Researcher: The target is a DUF2007 domain-containing protein from Eubacteriales: MALKEKALRRLGEKLTAANIPFAAGGEWLRCQLGQFAVYHTFDIVVSSADAARADKVLTKLGMRQEQPAPDGVFRCHYHFDGADVTLLAADVALETSGSAVVLGTSIPLLTESAWDAVAQLLQ

The starting nanobody, numbered sequentially along its chain, is: QVQLQESGGGLVQAGGSLRLSCKASGITSSDYLMTWYRQAPGKERELVALIFTGGFSTTVDSVKGRFTISRDNVQNTVYLEMNNLKPEDTAVYYCNADIFAPDADYWGQGTQVTVSS

Modeller: All structures and outcomes here come from computational prediction, not from an assay.

Researcher: The binder's Phe56, in CDR2, lies against target Ser48, Ala51, Gly72, Val73 and Phe74. Could Phe56 to Val give a tighter hold?

Modeller: No, the predicted hold is far looser, with no reliable placement on the target. Valine is probably too small to cover that patch.

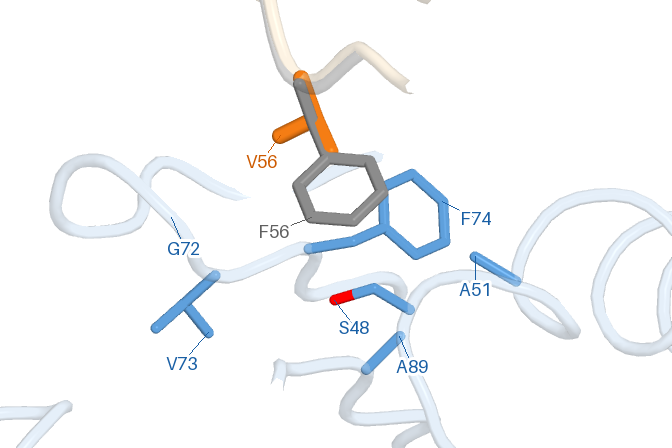
Phe56 to Val overlaid on the earlier pose, with the old side chain gray, the new orange, and target residues including Val73 and Phe74 blue. Each close-up shows one of several predicted models, with close polar atoms joined by dashes; only those that persist from model to model count as bonds in the text.

Researcher: Binder Phe52 in CDR2 contacts target Ala51, Ala52, Asp55 and Phe74, while Phe100 in CDR3 meets target Thr59 and Arg64. How do Phe52 to Lys and Phe100 to Lys alter recognition?

Modeller: Predicted recognition worsens sharply, and the pose becomes uncertain. Flexible, charged chains may replace aromatic packing poorly, though either change could be responsible.

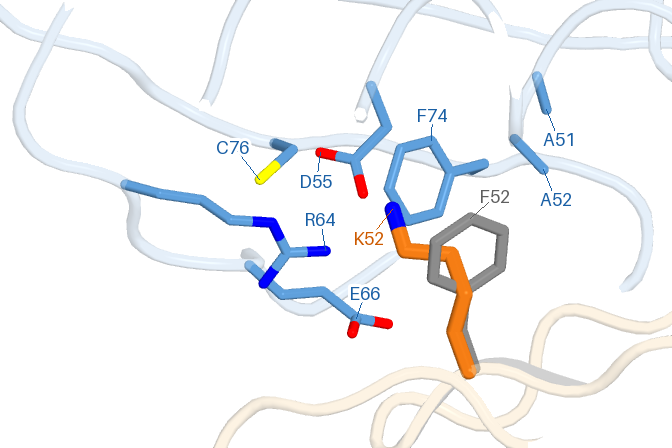
Phe52 to Lys overlaid on the earlier pose, near target Ala51, Ala52, Asp55 and Phe74.

Researcher: Gly54 in CDR2 hydrogen-bonds through its backbone to target Glu66. True or false: the Gly54 to Arg variant and the starting design bind about equally?

Modeller: False; the variant is predicted to bind better and becomes the reference, the design that further changes build on. Arg54 keeps that bond, adds one to the backbone of target Glu66, and rests along Glu66, Gln67 and Pro68. Its long side chain likely engages loop surface that glycine cannot reach.

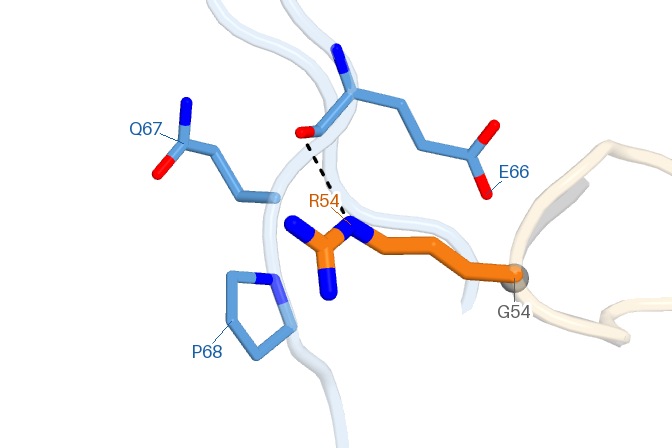
Gly54 to Arg beside target Glu66, Gln67 and Pro68.

Researcher: With binder Arg54 on that loop and Phe100 against target Thr59 and Arg64, does Arg54 to Tyr plus Phe100 to Ile do anything to binding?

Modeller: Yes, it greatly weakens predicted binding, leaving no dependable pose. Losing arginine's hydrogen bonding or phenylalanine's flat face could each matter.

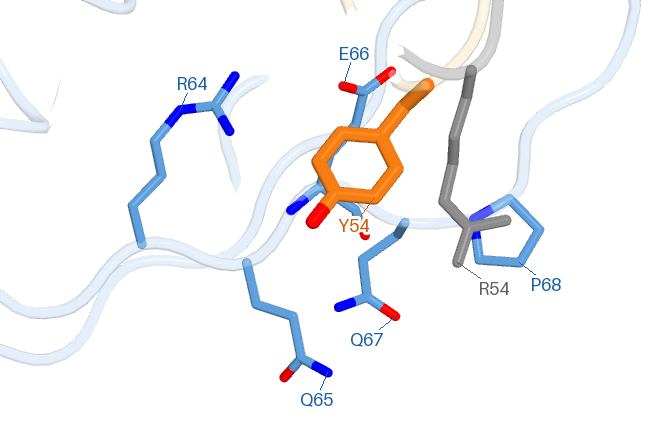
Arg54 to Tyr overlaid on the earlier pose, along target Arg64 through Pro68.

Researcher: Binder Phe52 sits on the target helix carrying Ala51, Ala52 and Asp55, and Arg54 on the target's Glu66 loop. Could Phe52 to Gln with Arg54 to Ser tighten the hold?

Modeller: No, the modelled hold is much looser, and no clear arrangement emerges. Smaller polar groups plausibly give up packing at both sites.

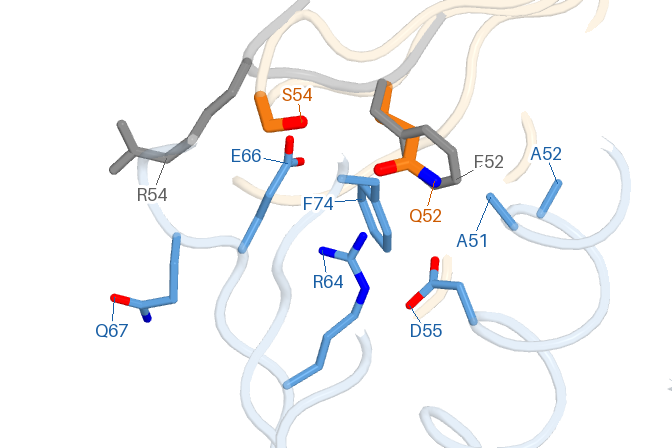
Phe52 to Gln and Arg54 to Ser overlaid on the earlier pose, near target Asp55, Glu66 and Phe74.

Researcher: In the reference's CDR3, Phe100 contacts target Thr59 and Arg64, and Asp103 forms a salt bridge with target Lys56. How do Phe100 to Ala and Asp103 to Asn alter recognition?

Modeller: Computed recognition worsens. Ala100 only grazes target Thr59, and Asn103 hardly reaches Lys56. The cost may come from the lost ring, the lost charge pair, or both.

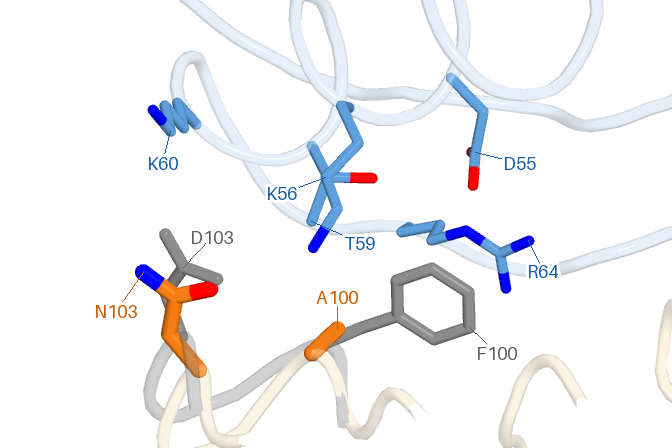
Phe100 to Ala and Asp103 to Asn beside target Lys56, Thr59 and Arg64.

Researcher: Take Phe52 to Asn and Arg54 to Asn, where the binder meets the target's helix and Glu66 loop respectively. True or false: variant and reference bind about equally?

Modeller: False; predicted binding is far worse, with no trustworthy placement. Asparagine is probably too short and polar to stand in at one or both positions.

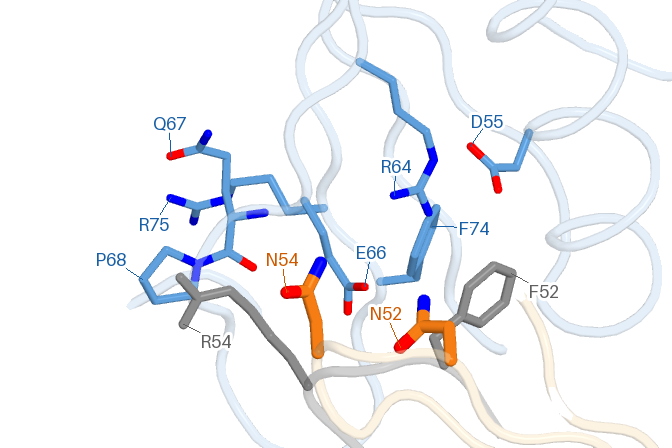
Phe52 to Asn and Arg54 to Asn overlaid on the earlier pose, near target Asp55, Glu66 and Phe74.

Researcher: Binder Phe52 leans on the target's helix and Phe74, while its neighbour Thr53 just brushes target Glu66. Does Phe52 to His with Thr53 to Trp affect binding at all?

Modeller: Yes, computed binding is much weaker, and the pose is unresolved. Histidine's smaller, more polar ring may suit the site poorly, or tryptophan may crowd it.

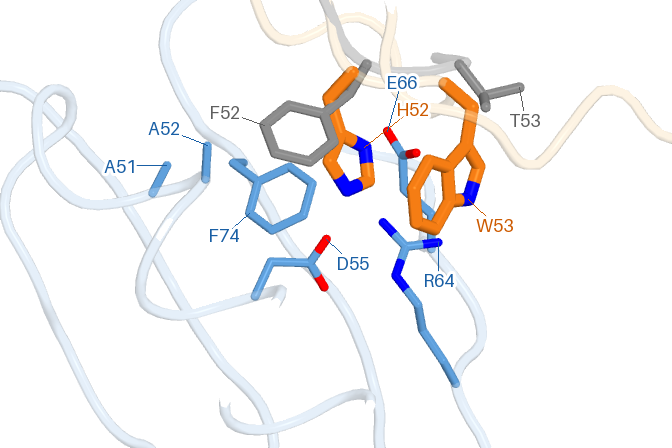
Phe52 to His and Thr53 to Trp overlaid on the earlier pose, near target Asp55, Glu66 and Phe74.

Researcher: Thr58 in CDR2 rests against target Ser48. Could Thr58 to Ser give a tighter hold?

Modeller: No, the predicted hold is looser. Ser58 makes only glancing contact with target Ser48 and Ala49. Both side chains carry a hydroxyl, so threonine's methyl group likely supplies useful packing.

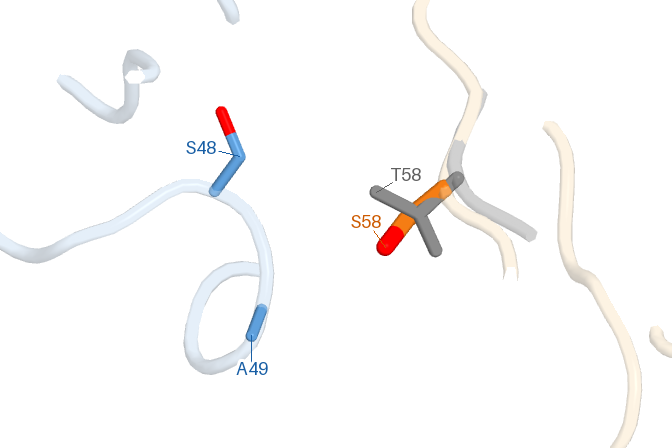
Thr58 to Ser beside target Ser48 and Ala49.

Researcher: Binder Phe52 touches the target's acidic Asp55 as well as Ala51, Ala52 and Phe74. How does Phe52 to Arg alone alter recognition?

Modeller: Modelled recognition worsens greatly, with no credible pose. This isolates the position and suggests that hydrophobic packing matters more here than a possible charge pair with Asp55.

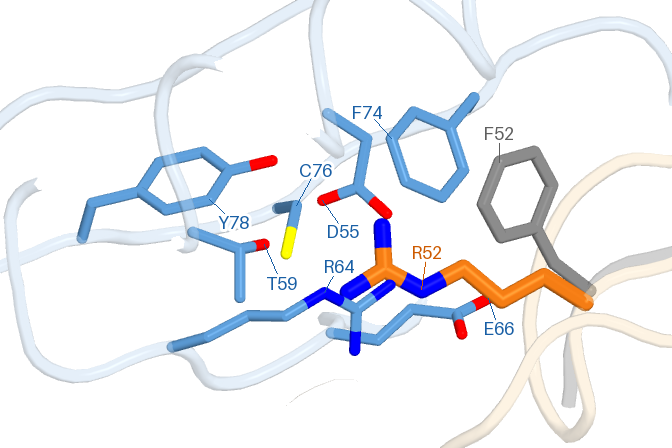
Phe52 to Arg overlaid on the earlier pose, near target Asp55, Arg64 and Phe74.

Researcher: Binder Arg54 lines the target's Glu66 loop, and Phe56 covers the patch around target Val73. True or false: Arg54 to Asn with Phe56 to Trp leaves binding about equal?

Modeller: False; the variant is expected to bind far worse and cannot be placed with confidence. Asparagine may surrender loop contacts, and tryptophan may be too bulky.

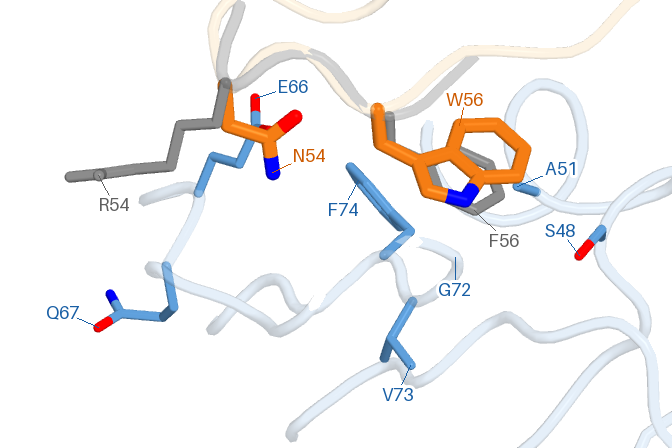
Arg54 to Asn and Phe56 to Trp overlaid on the earlier pose, near target Glu66, Val73 and Phe74.

Researcher: Leu50 in CDR2 only skims target Ala52, which binder Phe52 presses against. Does Leu50 to Asp with Phe52 to Leu do anything to binding?

Modeller: Yes, it weakens predicted binding, and the binder sits differently. Asp50 forms salt bridges with target Lys6 and Arg9, while Leu52 lightly touches target Glu13, Leu103, Gly104 and Thr105. The new charge pairs apparently do not make up for leaving the original site.

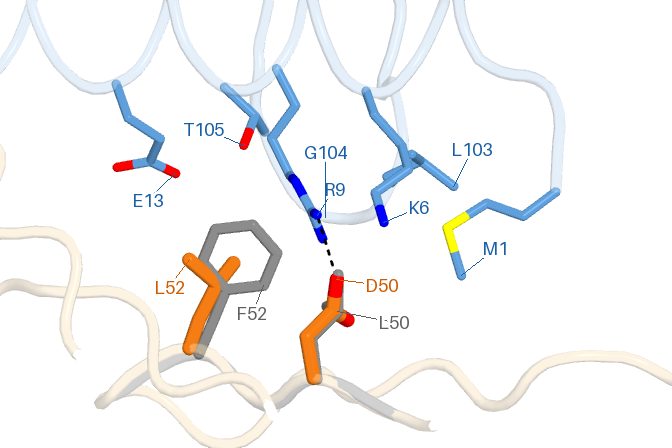
Leu50 to Asp and Phe52 to Leu, with the old binder overlaid on the variant's pose, near target Lys6, Arg9 and Glu13.

Researcher: Binder Thr53 scarcely meets target Glu66, while Phe56 lies on the target's Val73 patch. Could Thr53 to Val with Phe56 to Trp tighten the hold?

Modeller: No, the computed hold is far looser, with no reliable pose. Both variants carrying Trp56 fare badly, which suggests a size limit, though neither isolates it.

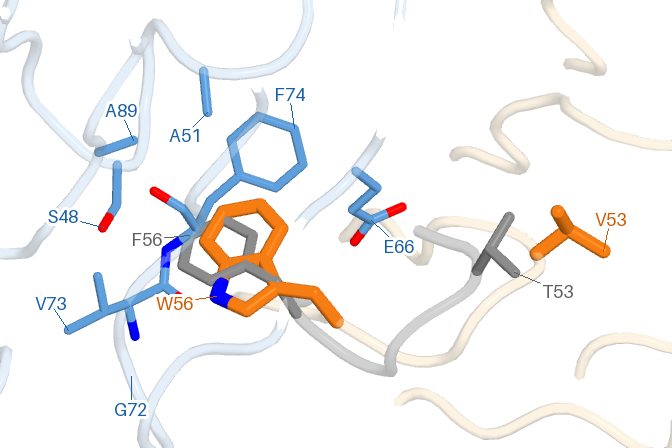
Thr53 to Val and Phe56 to Trp near target Glu66, Val73 and Phe74.

Researcher: Asp31 in CDR1 forms a salt bridge with target Arg64 but lies near the like-charged Glu66, and binder Thr58 contacts target Ser48. How do Asp31 to Asn and Thr58 to His alter recognition?

Modeller: Predicted recognition improves, and both changes enter the reference. Asn31 only brushes target Arg64, while His58 lies against Ser48 and Ala49. Relief of charge repulsion may offset the lost bridge, and the ring may cover the helix better, but the contributions cannot be separated.

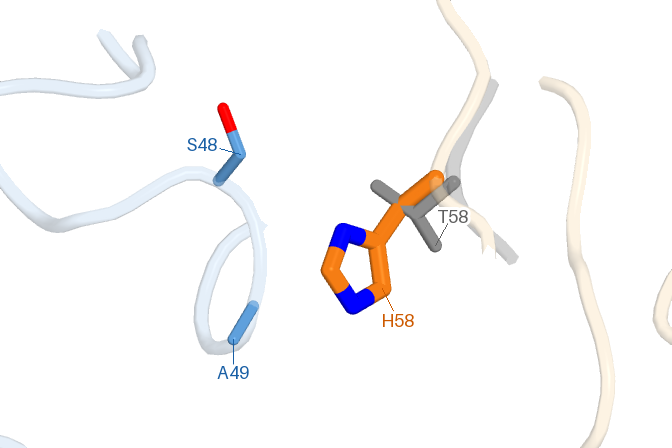
Thr58 to His beside target Ser48 and Ala49.

Researcher: Ser30 in CDR1 has no lasting target contact, and Asp98 in CDR3 now just grazes target Lys56. True or false: Ser30 to Asn with Asp98 to Phe binds about as well as the reference?

Modeller: True, predicted binding is about equal, so neither change is kept. Asn30 remains unengaged, Phe98 rests on target Lys56, and binder Phe100 gains packing against target Asp55 and Thr59. These contacts do not explain the lack of improvement.

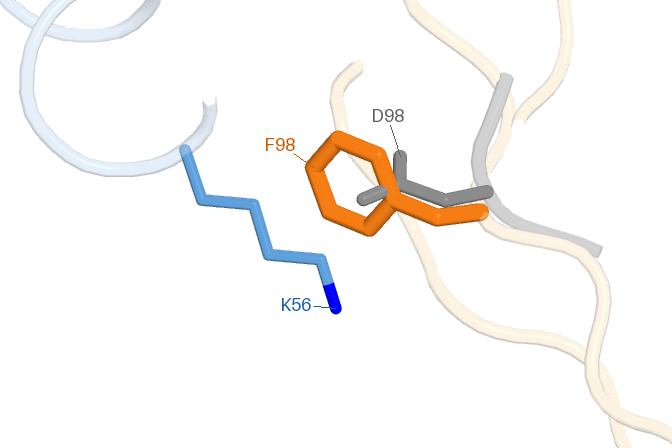
Asp98 to Phe beside target Lys56.

Researcher: In the reference, Asp98 still grazes target Lys56, and Phe100 leans on target Arg64. Does Asp98 to Phe with Phe100 to Tyr do anything to binding?

Modeller: Yes, it strengthens predicted binding, and this variant becomes the reference. Phe98 lies against target Lys56 and Thr59. Tyr100 contacts target Asp55, Thr59 and Arg64, hydrogen-bonding to Asp55 and Arg64.

Elsewhere in the binder, Leu33 gains contact with target Ala52, Thr53 a backbone hydrogen bond to target Glu66, and Asp105 a salt bridge with target Lys56, while Phe56 loses contact with target Ala51. Since Phe98 brings no gain alongside Asn30, tyrosine's hydroxyl is a plausible contributor, though the two rings may depend on each other.

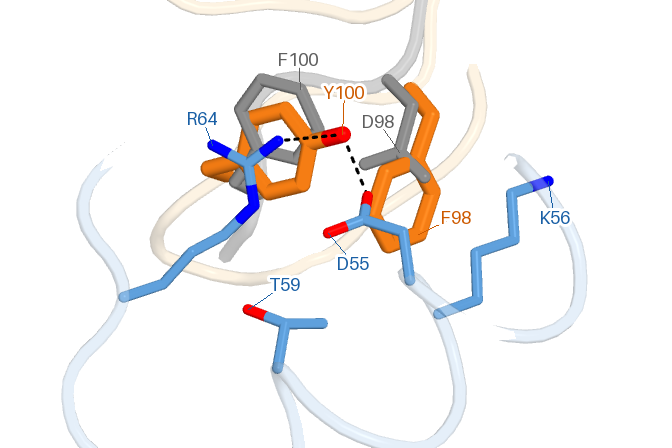
Asp98 to Phe and Phe100 to Tyr beside target Asp55, Lys56, Thr59 and Arg64.

Researcher: Which design is best overall?

Modeller: The one carrying Asp31 to Asn, Gly54 to Arg, Thr58 to His, Asp98 to Phe and Phe100 to Tyr, predicted to bind far better than the start: QVQLQESGGGLVQAGGSLRLSCKASGITSSNYLMTWYRQAPGKERELVALIFTRGFSHTVDSVKGRFTISRDNVQNTVYLEMNNLKPEDTAVYYCNAFIYAPDADYWGQGTQVTVSS

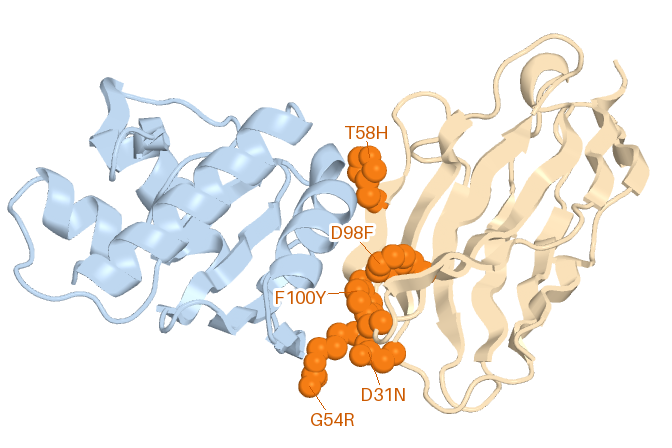
The whole final complex, with the target pale blue, the binder pale orange, and side chains that differ from the start as orange spheres.

Researcher: What does this target want from a binder?

Modeller: In CDR2, the predictions favor phenylalanine at 52 and 56, covering the largely nonpolar surface around target Phe74. They favor arginine at 54 along the target's Glu66 loop, and more bulk than serine at 58, where histidine does well together with a neutral Asn31. In CDR3, they favor Phe98 paired with Tyr100, whose ring packs while it hydrogen-bonds to target Asp55 and Arg64, and an acidic residue within reach of target Lys56.

They argue against arginine at binder position 52, valine at 56 and serine at 58. Every other variant replacing Phe52, Phe56 or Arg54, or removing the ring at 100, also fares worse, though those changes come in pairs, so the blame is less certain.